# Side-chain swaps in a nanobody against an Arcobacteraceae response regulator

The target is a response regulator from Arcobacteraceae, or possibly one domain of it.

Target sequence: MKVLIVDDESLALARLKRVLNDNNIFDVAEFSDPLEAIKEISKTKFDAAFLDISMPNFSGLELAELILNIEPKTFIVFQTAYEEYALDAFKKGGMGYLLKPVEDIELKKTLQKISLYKEEKVNSSKKF

Starting nanobody, numbered sequentially along the chain: QVQLVESGGGLVQAGGSLRLSCVVSGSIPSIYLMGWYRQAPGKQRELVAAILNTGKAGYVDSVKGRFTISKDNAKKTVYLQMNSLKPEDTADYFCNLLDIPGGGEEVWGQGTQVTVSS

Predicted starting complex, target first:
């Protein structure tokens, strides 16, 4: 599983990477600068992306749109300190929504949703 | 073929202004990131400002409030308005286009020199 994580706060990145590693996810591309993330998004397909919504210059909502244009099967998870972004997250194709700081239990539930989502996409392709 | 041609560089005193232009020839992709980068002698090329096809713009901290990136779709041109110029802004300025669905293919212009005298 190849995962993208983008958050302008270095402590938030380190925490999320640690929790992902603790759950046996090691192929993690991390960026604190959304511009550098856009360059990686343009050349790499991801199975999942964990995107902070509120970042300087380019938001996680804009990153999600770019990612889904390249790979519509990417599971988008938005992260925020604020609950009010939930509607905007769904409008931009978000499939998961996490409140910061990210708790291990909530991440594990999200990882289960990612696994089910990837399994369902494979089964749908096989039926045709 | 996409090609980029920069213009508008020159010599200016500190506190002055310049407007850089980047004219795009060829077919512009529908989803792109265009940007201005700069490179001072002996330094690595660094991002200054960028603009998405949607018009959303981003800036590095050192130029926020002083520089404005914009585009004119009809003229196929991206601009960098540089105000309150400082000697540390002295560099070659390069226009870049990133074709986002095109596998991250980048196109660079030839550059235009900006020199800010103290």
């Amino acid at each position: 599983m190849k995962v993208l994580i983008v958050d302008d706060e270095s402590l938030a990145l380190a925490r999320l990477k640690r929790v992902l590693n603790d759950n046996n996810i090691f192929d993690v591309a991390e960026f604190s600068d959304p511009l550098e993330a856009i360059k990686e998004i343009s050349k790499t397909k991801f199975d999942a992306a964990f995107l902070d919504i509120s970042m300087p210059n380019f938001s996680g909502l804009e990153l999600a749109e770019l990612i889904l244009n390249i790979e519509p099967k990417t599971f988008i998870v938005f992260q925020t300190a604020y609950e009010e972004y939930a509607l905007d997250a769904f409008k931009k194709g978000g499939m998961g929504y996490l409140l910061k700081p990210v708790e291990d239990i909530e991440l594990k539930k999200t990882l289960q949703k990612i696994s089910l989502y990837k399994e369902e996409k494979v089964n749908s392709s096989k039926k045709f | 073929q996409v090609q980029l041609v920069e213009s508008g560089g020159g010599l200016v005193q500190a506190g002055g202004s310049l407007r850089l232009s980047c004219v795009v020839s060829g077919s512009i992709p529908s989803i792109y990131l265009m940007g201005w980068y700069r490179q001072a002698p002996g330094k690595q090329r660094e991002l200054v400002a960028a603009i998405l096809n949607t018009g959303k713009a981003g800036y590095v901290d050192s130029v926020k409030g002083r520089f404005t990136i914009s585009k004119d779709n009809a003229k196929k041109t991206v601009y960098l308005q540089m105000n309150s110029l400082k000697p540390e802004d002295t560099a070659d300025y390069f226009c870049n286009l990133l074709d986002i669905p095109g596998g991250g293919e980048e196109v660079w212009g030839q550059g235009t020199q900006v020199t800010v005298s103290s």

All structures here are computer models, and every binding effect is predicted from them rather than measured.

## CDR2 and the hydrophobic contacts

The first design changes the nanobody's alanine 50 to tyrosine and tyrosine 59 to leucine. Against the starting sequence, which serves as the baseline, it is predicted to bind far worse. Both positions lie in CDR2. Ala50 only grazes the target's Leu35 and Phe58, while Tyr59 makes a backbone hydrogen bond with the target's Asn57. The variant cannot be placed reliably on the target. A ring may be too large for position 50, but either swap could be responsible, and neither is kept.

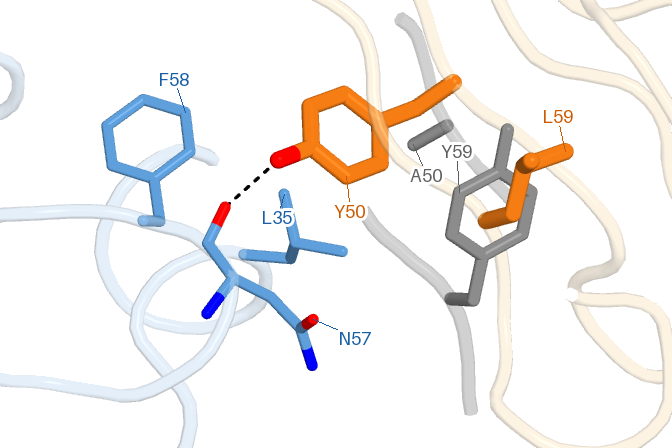
Alanine 50 to tyrosine and tyrosine 59 to leucine near the target's Leu35, Asn57 and Phe58, with old side chains in gray, new ones in orange and target residues in blue. Each close-up shows one of several predicted models, with close polar atoms joined by dashes; the text follows the consensus of the predictions, so the two can differ.

For leucine 52 to isoleucine together with isoleucine 100 to leucine, the prediction is that binding falls sharply. In the baseline, Leu52 of CDR2 rests against the target's Phe58, and Ile100 of CDR3 lies on its Ser42, Leu66 and Ile70. No dependable model of the new complex emerges. Leucine and isoleucine are equal in size and differ in where they branch, so the loss suggests that shape matters at one or both sites. The baseline stands.

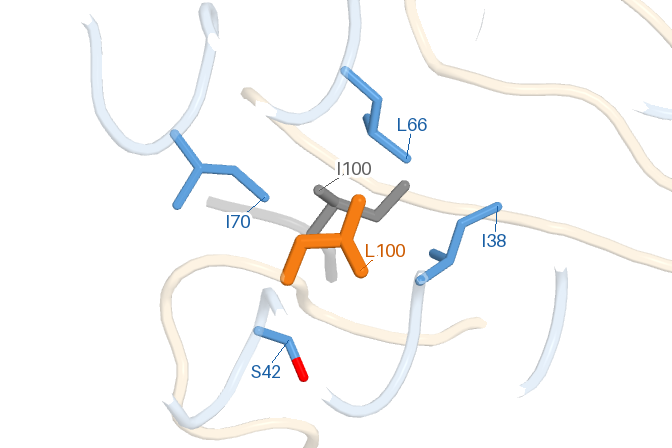
Isoleucine 100 to leucine, with the target's Ile38, Ser42, Leu66 and Ile70.

## CDR3 and the margins of the interface

Introducing the swap of glycine 103 to tyrosine lowers the predicted affinity. This CDR3 glycine just brushes the target's Ser42 and Lys43, and tyrosine does no more despite its size. The contacts do not explain the decline. Glycine can adopt backbone angles that are costly for other residues, and the loop may need that freedom, so Gly103 stays.

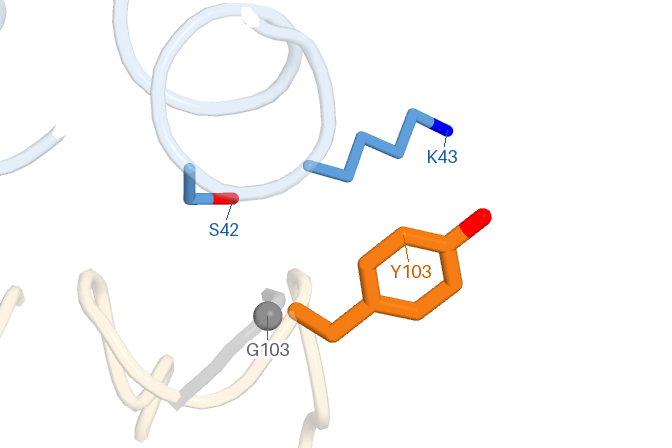
Glycine 103 to tyrosine, beside the target's Ser42 and Lys43.

Changing leucine 98 to phenylalanine and glycine 103 to glutamate brings a predicted decline from the baseline. Leu98, in CDR3, normally leans on the target's Lys39, whose long hydrocarbon stem can serve as a packing surface. Glutamate could in principle pair with the target's nearby Lys43, but the modelled placement is too uncertain to show any such interaction. The pair is dropped without revealing which swap does the harm.

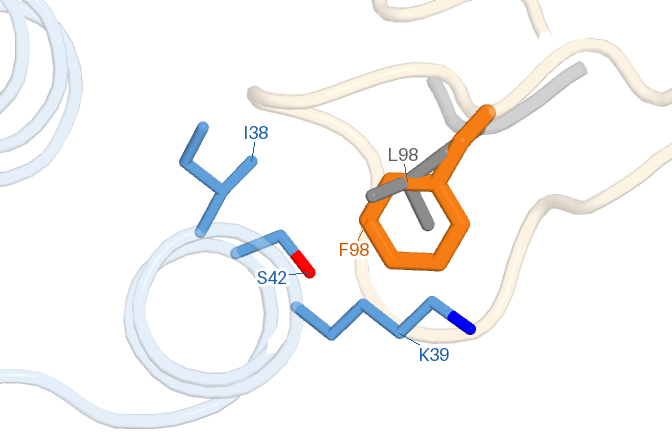
Leucine 98 to phenylalanine, with the target's Ile38, Lys39 and Ser42.

With isoleucine 31 changed to leucine and isoleucine 100 to threonine, the design is computed to be far worse than the baseline. Ile31, in CDR1, sits against the target's Asn69, and the new contacts cannot be established. Threonine keeps isoleucine's branch point but is shorter and polar, probably a poor match for the target's nonpolar Leu66 and Ile70. The swap at 31 may also contribute, and both isoleucines are restored.

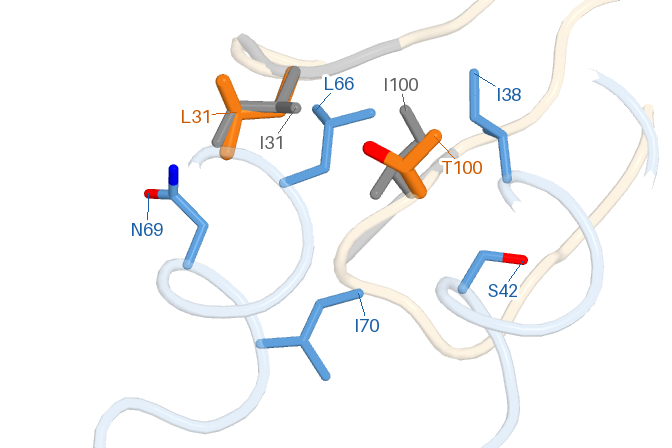
Isoleucine 100 to threonine and isoleucine 31 to leucine, laid onto the baseline's pose, with the target's Ile38, Ser42, Leu66, Asn69 and Ile70.

The call for alanine 57 to leucine is that predicted binding goes down. The nanobody's Ala57, in CDR2, makes only glancing contact with Asn57 and Phe58 in a loop of the target, and leucine stays equally peripheral. A larger hydrophobic group generally helps only if it becomes buried, and this one finds no new partner. Why it does harm is unclear from the contacts. Alanine is retained.

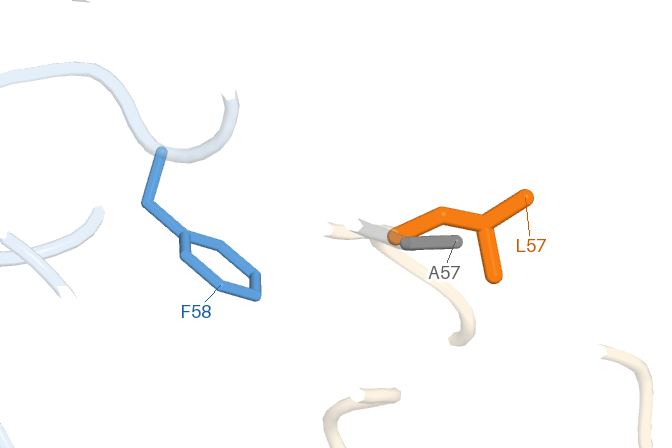
Alanine 57 to leucine, next to the target's Phe58.

Putting the swaps glycine 58 to alanine and isoleucine 100 to phenylalanine into the nanobody decreases its expected affinity. Where Gly58 of CDR2 skims the target's Asn57 and Phe58, alanine presses against both and against Leu35. Phe100 keeps the target's Ser42, Leu66 and Ile70 as partners and adds Ile38 and Ile41. Broader contact therefore does not guarantee a better design. One of the larger residues may introduce strain, though this pair cannot say which, and the baseline is unchanged.

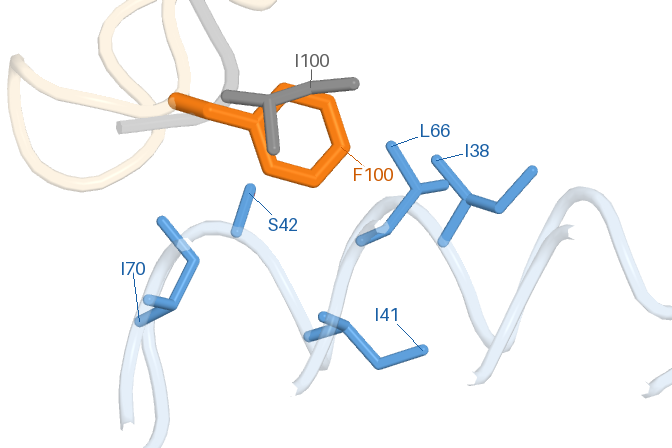
Isoleucine 100 to phenylalanine, among the target's Ile38, Ile41, Ser42, Leu66 and Ile70.

Glycine 104 to lysine marks a drop in predicted affinity from the baseline. Gly104 of CDR3 forms a backbone-to-backbone hydrogen bond with the target's Ser42, which requires the two chains to come close. The lysine variant has no trustworthy pose. A long, charged side chain may hinder that approach or reshape the loop, and the swap is discarded.

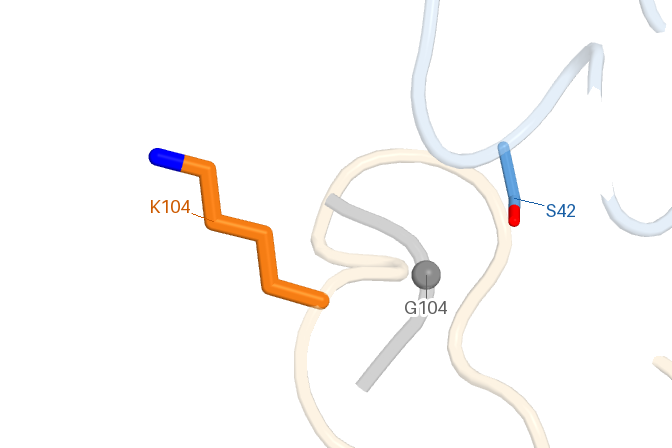
Glycine 104 to lysine, beside the target's Ser42.

Compared with the baseline, a design changing lysine 56 to glycine and glycine 103 to leucine is predicted to be much worse. Lys56 of CDR2 lies along the target's Phe58 and Glu62, offering a nonpolar stem to a ring and a positive charge near an acid. Glycine offers neither, and leucine once more removes the flexibility at 103. With the binding position unresolved, either loss is a plausible cause. Neither swap goes forward.

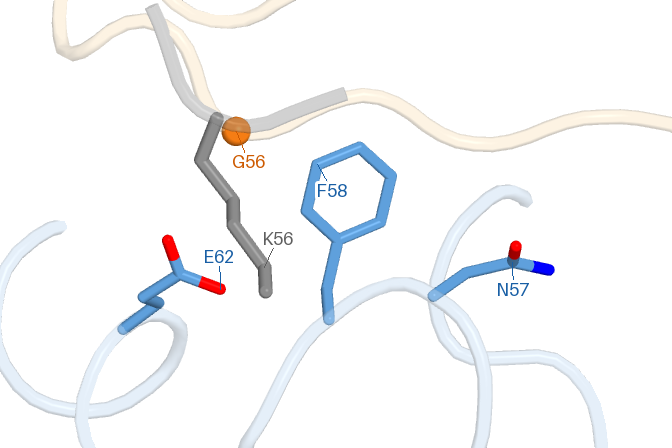
Lysine 56 to glycine, with the target's Asn57, Phe58 and Glu62.

## CDR3 against the target's helices

For leucine 98 to phenylalanine on its own, the computed verdict is weaker binding. Leucine's contact with the target's Lys39 gives way to a complex that cannot be modelled with confidence. This swap is thus unfavorable even without the glutamate at 103 that accompanied it earlier. A rigid ring may be too bulky here, and Leu98 remains.

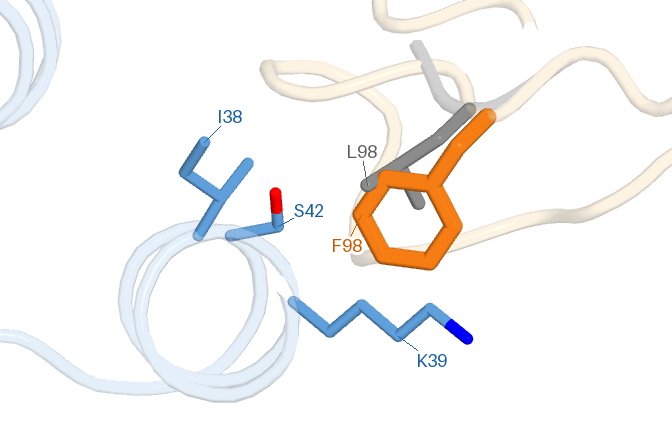
Leucine 98 to phenylalanine as a single swap, near the target's Ile38, Lys39 and Ser42.

Introducing leucine 98 to threonine along with isoleucine 100 to phenylalanine increases the predicted affinity. The smaller Thr98 gives up the target's Lys39 and only brushes Ser42, while Phe100 covers the target's Ser42, Leu66 and Ile70, as isoleucine did. Contacts shift elsewhere too. The nanobody's Ile31 moves from the target's Asn69 to Glu65, its Leu52 gains the target's Glu62, and its Gly104 loses the backbone hydrogen bond to Ser42.

Phe100 was part of a worse design when paired with Ala58, so its setting seems to matter. Perhaps a smaller residue at 98 lets the ring and the rest of the nanobody settle differently, but neither swap is isolated. Both are carried forward as the new baseline.

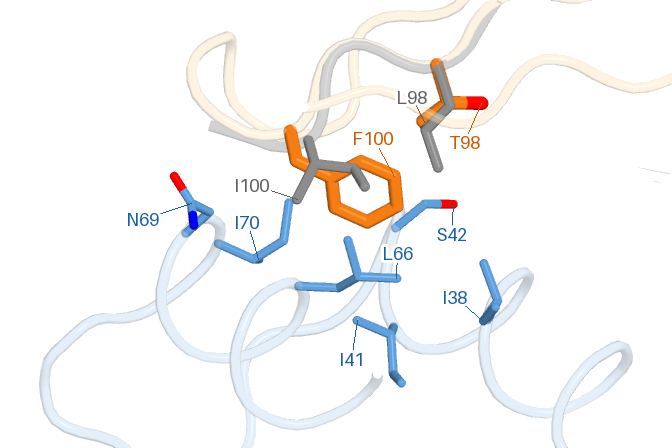
Isoleucine 100 to phenylalanine and leucine 98 to threonine, with the old nanobody laid onto the new pose beside the target's Ile38, Ile41, Ser42, Leu66, Asn69 and Ile70.

Changing phenylalanine 100 to proline and glycine 104 to isoleucine gives a steep predicted decline from this baseline. Gly104 now only grazes the target's Ser42 and Ile70, while Phe100 makes substantial contact, and the variant finds no convincing placement. Proline removes the aromatic ring, and both swaps restrict the CDR3 backbone, so lost packing and a distorted loop are each possible. Both are set aside.

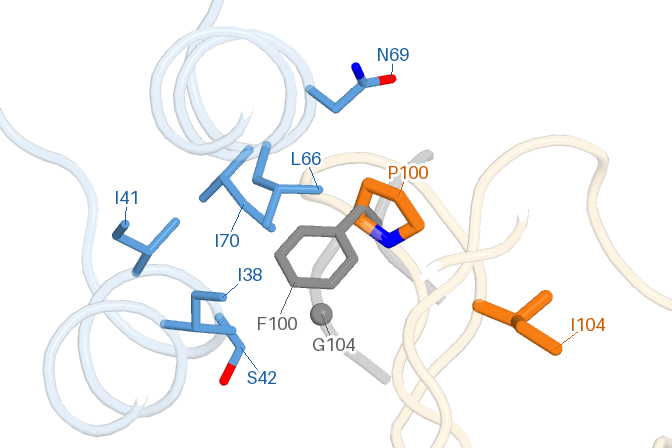
Phenylalanine 100 to proline and glycine 104 to isoleucine, laid onto the baseline's pose, with the target's Ile38, Ile41, Ser42, Leu66, Asn69 and Ile70.

Measured against the baseline's prediction, phenylalanine 100 to leucine alone is computed to be far worse. The ring's contacts with the target's Ser42, Leu66 and Ile70 have no reliable counterpart in the variant. This single swap shows that, with Thr98 present, hydrophobicity at 100 is not enough in the models. Leucine also appeared in a poor design when it replaced isoleucine, so its shape may suit this helical surface badly. Phe100 is kept.

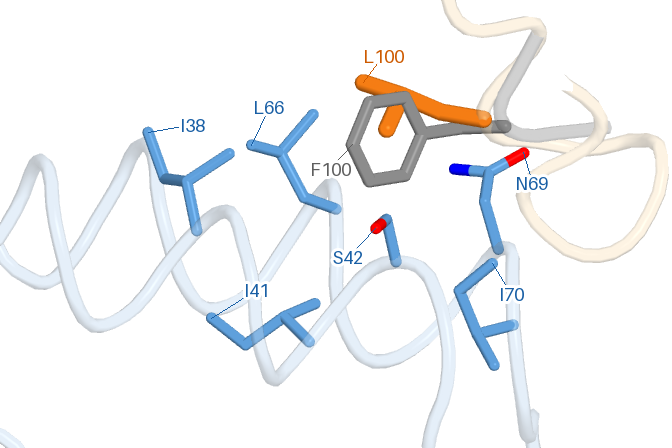
Phenylalanine 100 to leucine, laid onto the baseline's pose, with the target's Ile38, Ile41, Ser42, Leu66, Asn69 and Ile70.

## The loops beside the target's Phe58 and Ser42

For leucine 52 to phenylalanine combined with glycine 58 to glutamate, predicted binding is down by a wide margin. In the baseline, Leu52 fits against the target's Phe58, Glu62 and Leu66, and Gly58 lightly touches its Leu35, Asn57 and Phe58. The variant's own arrangement is uncertain. A ring could crowd the first site, and glutamate would bring bulk and charge to the largely nonpolar second one. The effects cannot be separated, and neither swap is adopted.

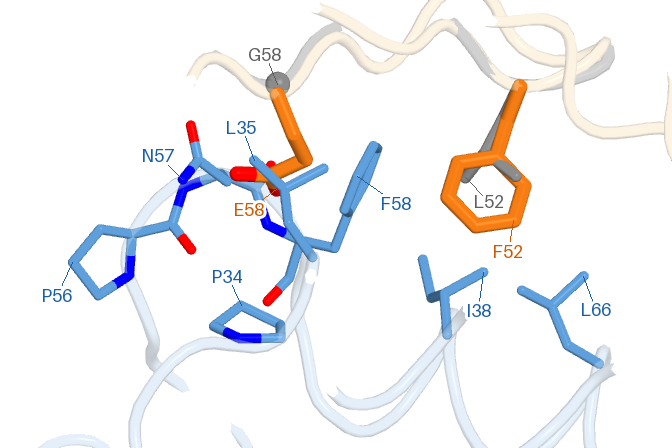
Leucine 52 to phenylalanine and glycine 58 to glutamate, laid onto the baseline's pose, with target residues including Leu35, Ile38, Asn57, Phe58 and Leu66.

Introducing glycine 103 to alanine greatly decreases the expected affinity. Both residues make only faint contact with the target's Ser42 and Ile70, so the contacts offer no explanation. That a single methyl group is so costly, as the much larger tyrosine was also unfavorable, points toward a backbone conformation that needs glycine. Gly103 stays.

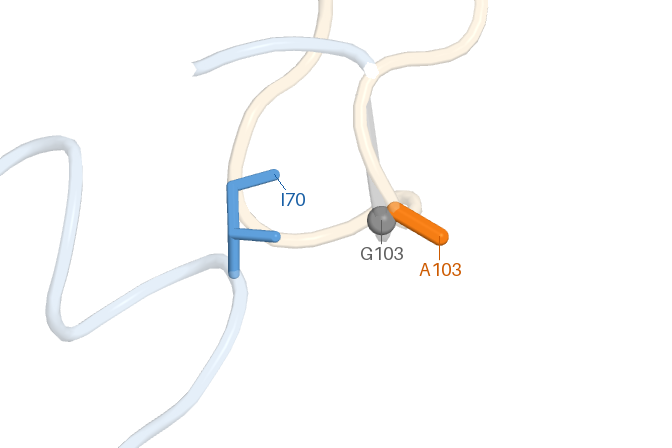
Glycine 103 to alanine, near the target's Ile70.

Lysine 56 to histidine is predicted to improve on the baseline. Here Lys56 rests on the target's Phe58 and hydrogen-bonds to the backbone of its Asn57. Histidine keeps the Phe58 contact and exchanges that bond for one to the target's Glu62, against which it also packs. The nanobody's Thr54 gains a hydrogen bond to Glu62 as well, while its Tyr59 loses the backbone bond to Asn57. A compact ring that can donate a hydrogen bond plausibly suits a site with an aromatic residue next to an acid. His56 is carried forward.

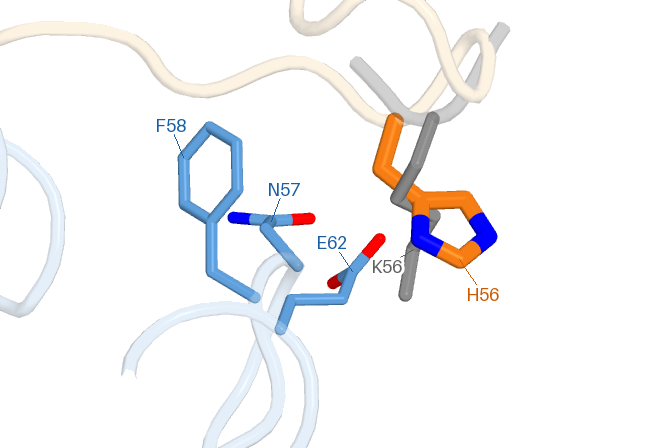
Lysine 56 to histidine, with the target's Asn57, Phe58 and Glu62.

## What the target wants from a binder

The best design overall carries lysine 56 to histidine, leucine 98 to threonine and isoleucine 100 to phenylalanine. It is predicted to bind far better than the starting nanobody, though confidence in its modelled interface is only moderate.

Final sequence: QVQLVESGGGLVQAGGSLRLSCVVSGSIPSIYLMGWYRQAPGKQRELVAAILNTGHAGYVDSVKGRFTISKDNAKKTVYLQMNSLKPEDTADYFCNLTDFPGGGEEVWGQGTQVTVSS

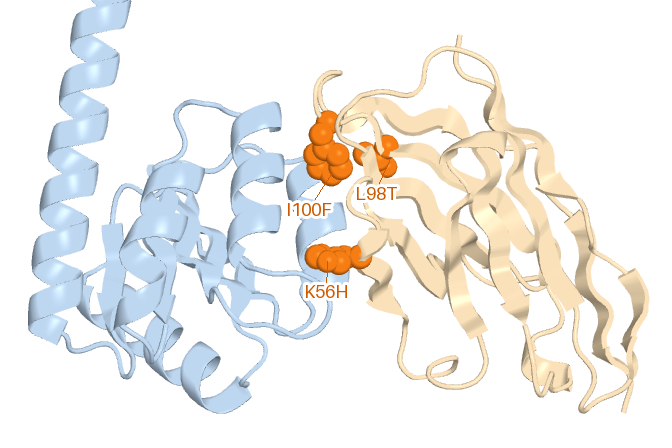
The whole final complex, with the target in pale blue, the nanobody in pale orange and the side chains that differ from the start as orange spheres.

The predictions favor two main areas of contact. In CDR3, they prefer phenylalanine at 100, accompanied by threonine at 98, and in the final model the ring covers the target's Ile41, Ser42, Leu66 and Ile70. In CDR2, they favor a polar ring at 56, with histidine lying on the target's Phe58 and joining Thr54 in hydrogen bonding to Glu62. The aliphatic Leu52 bridges the target's Phe58, Glu62 and Leu66, although its replacements were tried only in pairs. Around these areas, the nanobody's Ile31 meets the target's Glu65, its Leu33 meets Ile38, and its framework Leu47 meets Leu35 and Lys39.

The predictions argue against leucine at 100, phenylalanine at 98, leucine at 57 and replacing the glycines at 103 and 104. Keeping Ala50 and Gly58 small also looks prudent, on the weaker evidence of paired swaps. Overall, the models favor well-shaped side chains at the main contacts and small residues at the margins, even where those residues scarcely meet the target.